The target is a DUF7344 domain-containing protein from Natrialbaceae.

Target sequence: MVFRCIWDMLDEIMAALANGHRRQLLVALLEHNPQEAVQTPEGVRVDGEQLANLQVEMYHNHLPRLEEAGFITWDREQHVVERGPQFEQIKPVLEVFEENANELPVDWP

Starting nanobody, numbered sequentially along the chain: QLQLVESGGGLVQAGGSMRLSCAASRNIRLNIVGWHRQAPGKQRELVAKIFDGGTVYADSVKGRFTISRDNTKNTVYLQMNSLKVEDTAVYYCAAGVWVFSPSYWGQGTQVTVSS

Co-folded model of the target and the binder:
């Protein structure tokens, strides 16, 4: 048995959900796996100033945090994010929120 | 199942204007809606994106194209002014909750700019 199975995952799940950008990525992964992380090397993606700031926050804060919790795996070279080994722990929580989205604040996810 | 339907494409002369529309089939909790385009023989590229907190434009269209949203109609628009022949492409609406990766795509609408 791995250490993470002994620990209460709820605090880690709620911490992951305490930020809008992390919620948006996790809900996107619930709908479709994998997701593009912050930039594709071959894309004709044009960064705005607000988008560039978000890329920095995702790269240095949010993606590392989600990866450390095991909710994602992040291929930094391919700029791809996949459901991680602990995604099955957060998935039922995401599904409950999605099933009841009409009862949540308008900014959900 | 969410469906995105583009409309408004067609033939226009260079220097002209055109407005594309993208309507969602259901009430949307999509934070991100955008327009991409694919010219013949080219890779699909981002044109414009609207999300909570702002808009993003490709450098090639900045100042000429405007993306906007009408929440009362669940519709997103791309106003294209000062059109150039190089704007000729199939234009796709794309949407999702994740700004870097759309989850839903429309079927595309052809825009042809003649000289």
């Amino acid at each position: 048995m791995v250490f993470r199975c002994i620990w209460d995952m709820l605090d880690e799940i709620m911490a992951a959900l305490a930020n809008g950008h992390r919620r948006q990525l996790l809900v996107a992964l619930l709908e479709h796996n994998p997701q593009e992380a912050v930039q594709t090397p071959e894309g004709v993606r044009v960064d705005g100033e607000q988008l560039a700031n978000l890329q920095v926050e995702m790269y240095h804060n949010h993606l590392p945090r989600l990866e450390e919790a095991g909710f994602i795996t992040w291929d930094r070279e391919q700029h791809v994010v996949e459901r991680g080994p602990q995604f099955e722990q957060i998935k039922p929580v995401l599904e409950v929120f999605e099933e009841n989205a009409n009862e949540l604040p308008v900014d959900w996810p | 199942q969410l469906q995105l339907v583009e409309s408004g494409g067609g033939l226009v002369q260079a220097g002209g204007s055109m407005r594309l529309s993208c309507a969602a089939s259901r009430n949307i909790r999509l934070n991100i809606v955008g327009w991409h385009r694919q010219a013949p023989g080219k890779q699909r590229e981002l044109v414009a994106k609207i999300f909570d907190g702002g808009t993003v434009y490709a450098d090639s269209v900045k100042g000429r194209f405007t993306i906007s949203r009408d929440n009362t109609k669940n519709t997103v628009y791309l106003q294209m002014n000062s059109l150039k022949v190089e704007d000729t492409a199939v234009y796709y609406c794309a949407a999702g909750v994740w700004v870097f990766s759309p989850s839903y795509w429309g079927q595309g609408t052809q825009v042809t700019v003649s000289s």

All structures and effects on binding described here are computed, not measured.

The first mutant is F100S, in CDR3, and put simply, it is predicted to hold the target about as well as the starting design. Phe100 lies against target Ala37, Val38, Leu51, Leu54 and Gln55, whereas serine only grazes the first two. The nanobody shifts, and its Arg26 finds salt bridges to target Glu31 and Glu98, which may offset the lost packing. The starting design remains the template, the best design so far, on which each mutant is built.

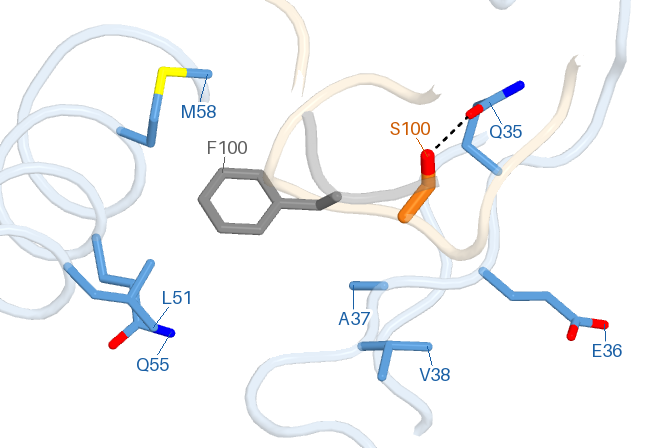
F100S near target Ala37, Val38, Leu51 and Gln55, with the old side chain gray, the new one orange and target residues blue. Each close-up shows one of several predicted models, with close polar atoms joined by dashes; a bond that most other predictions lack is treated as absent in the text.

With N31D and F100P, the predicted association deteriorates sharply. Asn31 in CDR1 only brushes target Gln24 in the template, and the mutant cannot be placed reliably enough to compare contacts. Proline removes the aromatic ring and constrains the CDR3 backbone, while aspartate adds a charge, so either could be responsible.

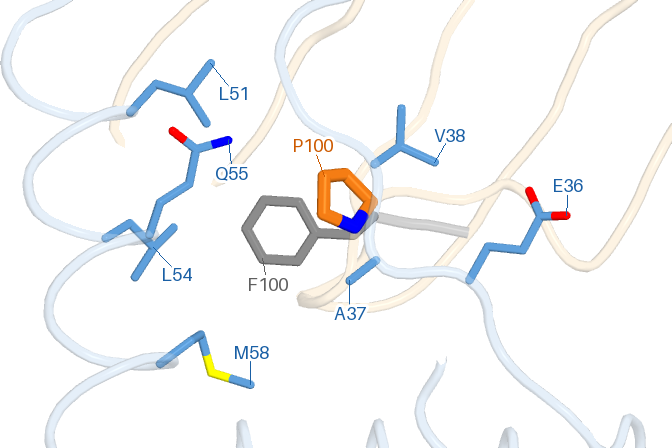
F100P with target Ala37, Val38, Leu51, Leu54 and Gln55.

For R29N with N31R, the computed affinity shows no real departure from the template. Both CDR1 positions start with marginal contacts. Asn29 now hydrogen-bonds to the backbone of target Val106 and Trp108, while Arg31 rests on target Gln24 and bonds to the backbone of Asp107. Binder Gly53 loses its hydrogen bond to target Gln50, perhaps cancelling the gain, and neither substitution is kept.

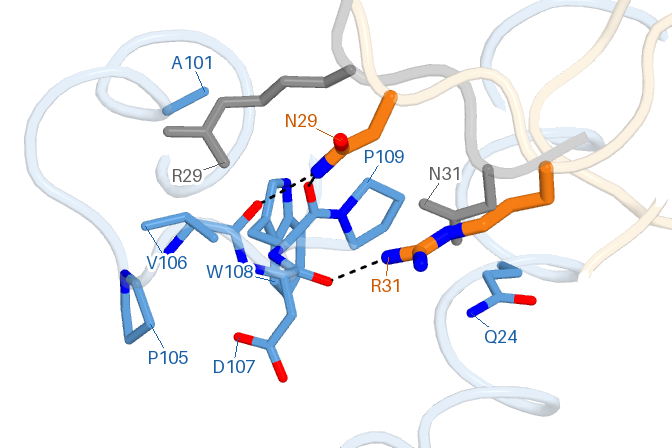
R29N and N31R with target Gln24, Val106, Asp107 and Trp108.

Set against the template, the F51L mutant is predicted to bind worse. Phe51, in CDR2, has no persistent contact with the target, and the mutant gives no dependable pose, so the contacts do not explain the loss.

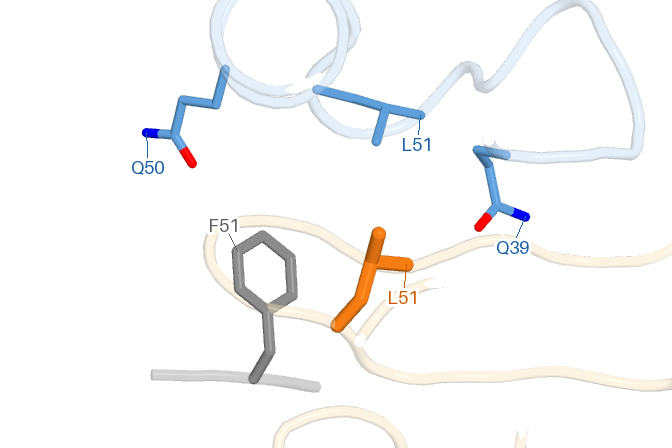
F51L with target Gln39, Gln50 and Leu51.

Together, G53N and A58I in CDR2 loosen the predicted binding. Ile58 reaches target Val44, where alanine makes no lasting contact, but the backbone hydrogen bond from Gly53 to target Gln50 gives way to a glancing touch from asparagine. That loss may outweigh the new hydrophobic contact, though the two effects cannot be separated.

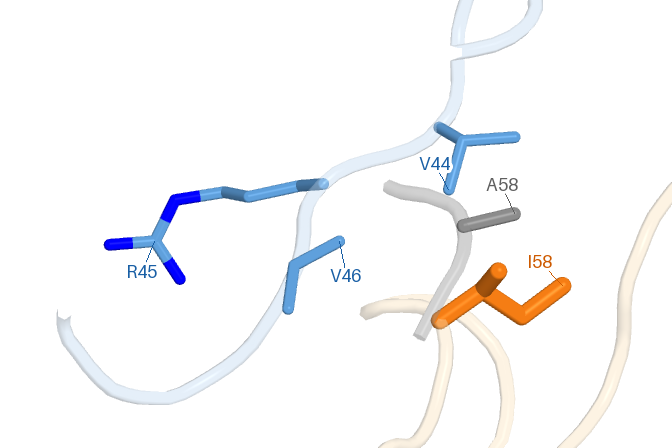
A58I beside target Val44, Arg45 and Val46.

With F100W and P102V in CDR3, the modelled association improves, and this mutant becomes the template. Trp100 keeps phenylalanine's contacts with target Val38 and Leu51, gives up those with Ala37, Leu54 and Gln55, and adds packing on Pro41 and a hydrogen bond to the Gln39 backbone. An indole offers both a broad face and a hydrogen-bond donor, which plausibly suits this target loop. Binder position 102 makes no steady contact as either residue, but an indirect contribution from valine cannot be excluded.

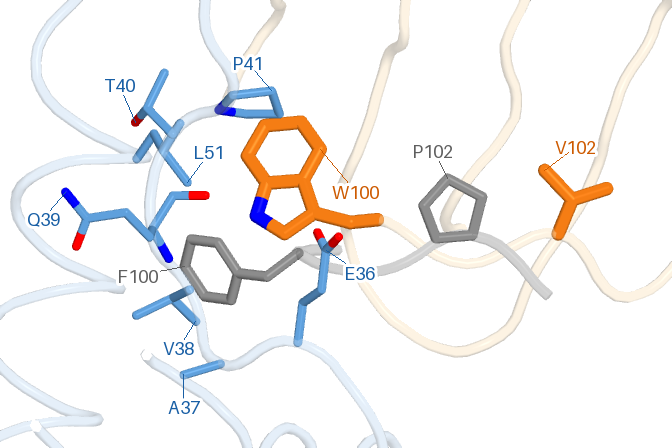
F100W and P102V with target Val38, Gln39, Pro41 and Leu51.

For I32L with W100S, the predicted affinity declines from the template. In CDR1, position 32 trades a faint contact with target Gln24 for one with Leu54. Ser100 hydrogen-bonds to the target backbone from Val38 to Thr40, but the nanobody moves, and its Val56 and Val97 lose packing against the target. The added hydrogen bonds apparently do not make up for the rearrangement.

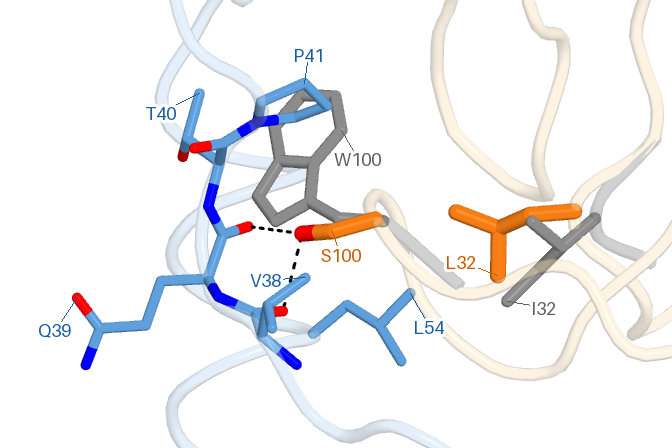
W100S and I32L with target Val38 to Pro41 and Leu54, the old binder superposed on the new pose.

The S101G mutant is computed to bind worse than the template. Ser101 in CDR3 only skims target Ala28 and Gln35, and glycine is similarly peripheral at Glu36 and Val38. The pose changes, however, and binder Thr55, Val56 and Lys62 lose contacts along the target's Val44 to Asp47 strand. Glycine may make CDR3 too flexible to maintain the previous orientation.

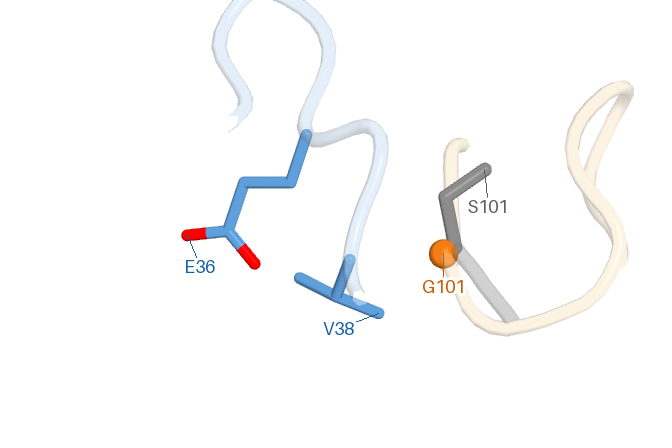
S101G near target Glu36 and Val38, the old binder overlaid on the new pose.

Combining R26T in CDR1 with G53T in CDR2 is expected to make the nanobody stick less tightly. Thr53 packs against target Gln50 more fully than glycine does, but the hydrogen bond from Arg26 to target Asn102 disappears, and the shorter Thr26 finds no partner. The cost could come from the lost reach of arginine or from a branched residue replacing a loop glycine.

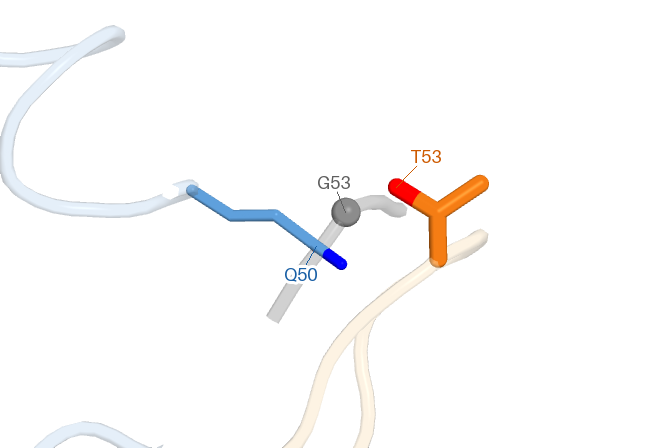
G53T beside target Gln50.

With W100I, the modelled association weakens. Isoleucine still lies along target Val38 to Pro41, but it lacks tryptophan's contact with Leu51 and its hydrogen bond to Gln39. The nanobody shifts, breaking the backbone hydrogen bonds from its Thr55 and Asp59 to target Asp47 and Gly43. Since this is a single substitution, it suggests that hydrophobicity alone is not enough at position 100.

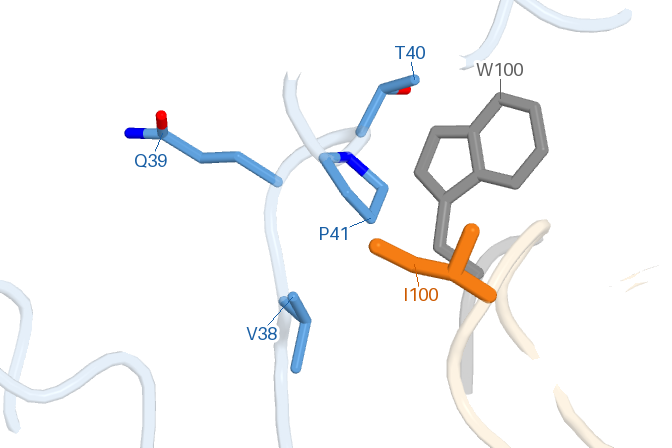
W100I against target Val38 to Pro41, the old binder superposed on the new pose.

For G54S in CDR2, the predicted affinity improves on the template, and the substitution is carried forward. Glycine hardly meets target Gln50, whereas Ser54 hydrogen-bonds to that residue and to the target backbone at Gln50 and Leu51. Its neighbours engage too, with binder Phe51 settling on target Gln50 and Leu54, and binder Asp52 on Gln50. A small hydroxyl group seems well suited to fastening CDR2 to the start of this target helix.

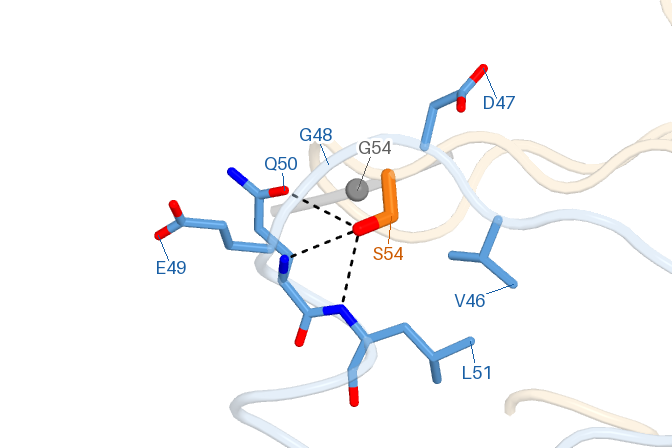
G54S with target Val46 to Leu51.

Compared with this new template, the mutant carrying F51L and G53L is predicted to bind worse. Binder Phe51 now spans target Gln50, Leu51 and Leu54, and leucine retains only the Leu51 contact. Leu53 gains packing and a backbone hydrogen bond at target Gln50, but Ser54 loses hydrogen bonds to that same residue. Both substitutions could contribute, and F51L is already unfavorable on its own in the starting design.

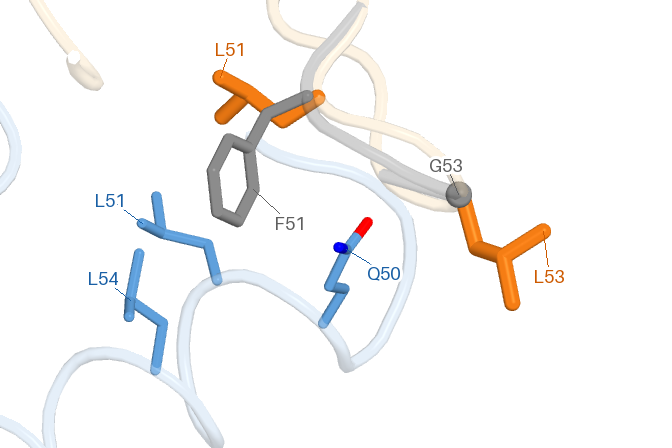
F51L and G53L with target Gln50, Leu51 and Leu54.

N31L in CDR1 makes the nanobody stick more tightly in the prediction, and it joins the template. Asn31 has no stable contact at this stage, while leucine packs against target Gln24, presumably along the aliphatic part of the side chain. The pose adjusts as well: binder Trp98 leaves target Gln24 and Leu25, Arg26 forms a salt bridge with target Glu98, and Asn27 meets target Asp107. The benefit may come from this reseating as much as from the leucine contact itself.

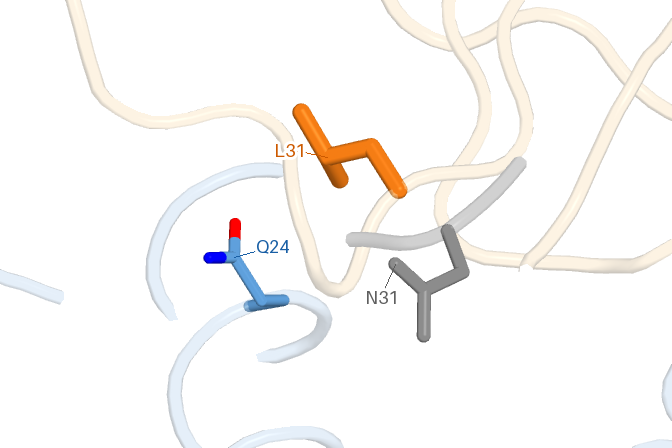
N31L beside target Gln24, the old binder overlaid on the new pose.

With G53H and W100Q, the computed association deteriorates. His53, like glycine, makes only slight contact with target Gln50. Trp100 in this template covers target Val38 to Pro41, Val44 and Val46 and hydrogen-bonds to Thr40 and Gln55, of which glutamine keeps only the Val44 contact. Uncovering that largely nonpolar patch is a likely cause, although the histidine may share the blame.

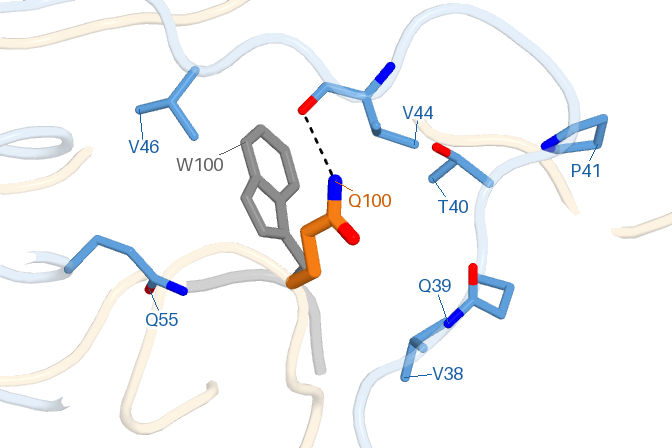
W100Q with target Val38 to Pro41, Val44, Val46 and Gln55.

For W100F, the predicted affinity is about level with the template, which keeps its tryptophan. Phenylalanine loses the hydrogen bonds to target Thr40 and Gln55 but still covers Val38, Thr40, Pro41 and Val46, and its backbone bonds to that of Val38. In this pose, an aromatic face appears to matter more than tryptophan's particular hydrogen bonds.

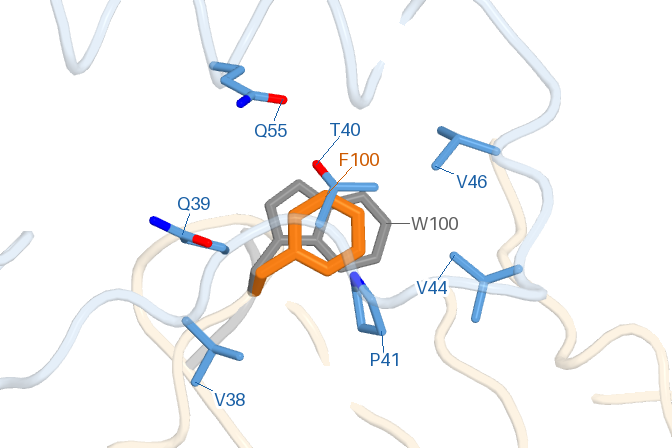
W100F with target Val38 to Pro41, Val44, Val46 and Gln55.

The L30F mutant is predicted to bind worse than the template. Leu30 in CDR1 fits against target Gly20, His21 and Gln24. Phenylalanine keeps the first two and adds a backbone hydrogen bond to His21, but loses Gln24. The ring may fit this helix less well, though with binder Arg26 and Tyr104 gaining bonds to target Glu31, the contacts give no clear explanation.

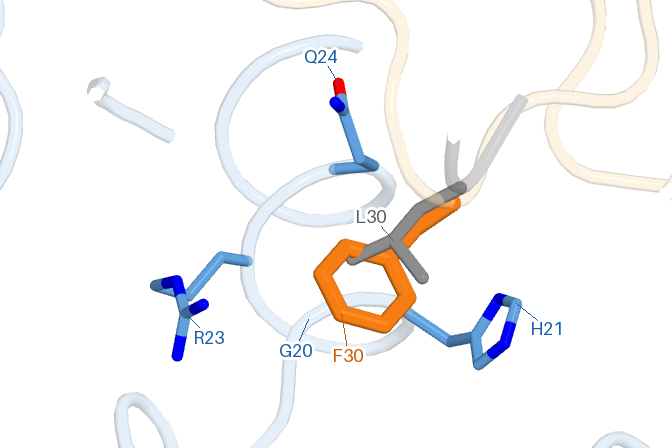
L30F with target Gly20, His21, Arg23 and Gln24.

The best design overall carries N31L, G54S, F100W and P102V. It is predicted to bind far better than the starting nanobody, and its interface is modelled with confidence.

Final sequence: QLQLVESGGGLVQAGGSMRLSCAASRNIRLLIVGWHRQAPGKQRELVAKIFDGSTVYADSVKGRFTISRDNTKNTVYLQMNSLKVEDTAVYYCAAGVWVWSVSYWGQGTQVTVSS

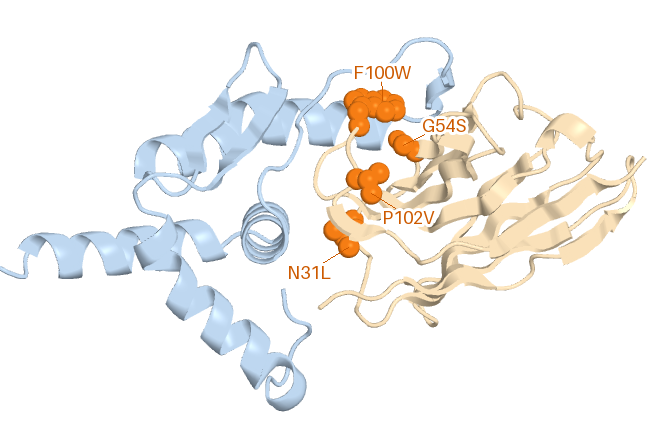
The final complex, with the target pale blue, the binder pale orange and side chains that differ from the start as orange spheres.

The predictions favor a binder that engages this target with all three CDRs. In CDR3, they favor an aromatic residue at position 100, tryptophan or phenylalanine, against the target's Val38 to Pro41 loop, although the starting design tolerates serine there. Beside it, the unvaried Trp98 lies on target Met58, Tyr59 and Leu63. In CDR2, they favor a small hydrogen-bonding serine at 54 and phenylalanine at 51, both at target Gln50 and Leu51, while binder Thr55, Tyr57 and Asp59 pair with the target backbone from Gly43 to Asp47. In CDR1, leucines at 30 and 31 suit the helix around target Gln24, and Arg26 reaches target Glu98.

The substitutions to avoid on these predictions are phenylalanine at binder position 30, leucine at 51, isoleucine at 100 and glycine at 101. Every mutant replacing Gly53 also fares worse, and the one with proline at 100 far worse, though each carries a second substitution. New contacts alone are a poor guide, since several mutants gain hydrogen bonds or salt bridges while losing contact with the target's Val44 to Asp47 strand, and their predicted binding falls.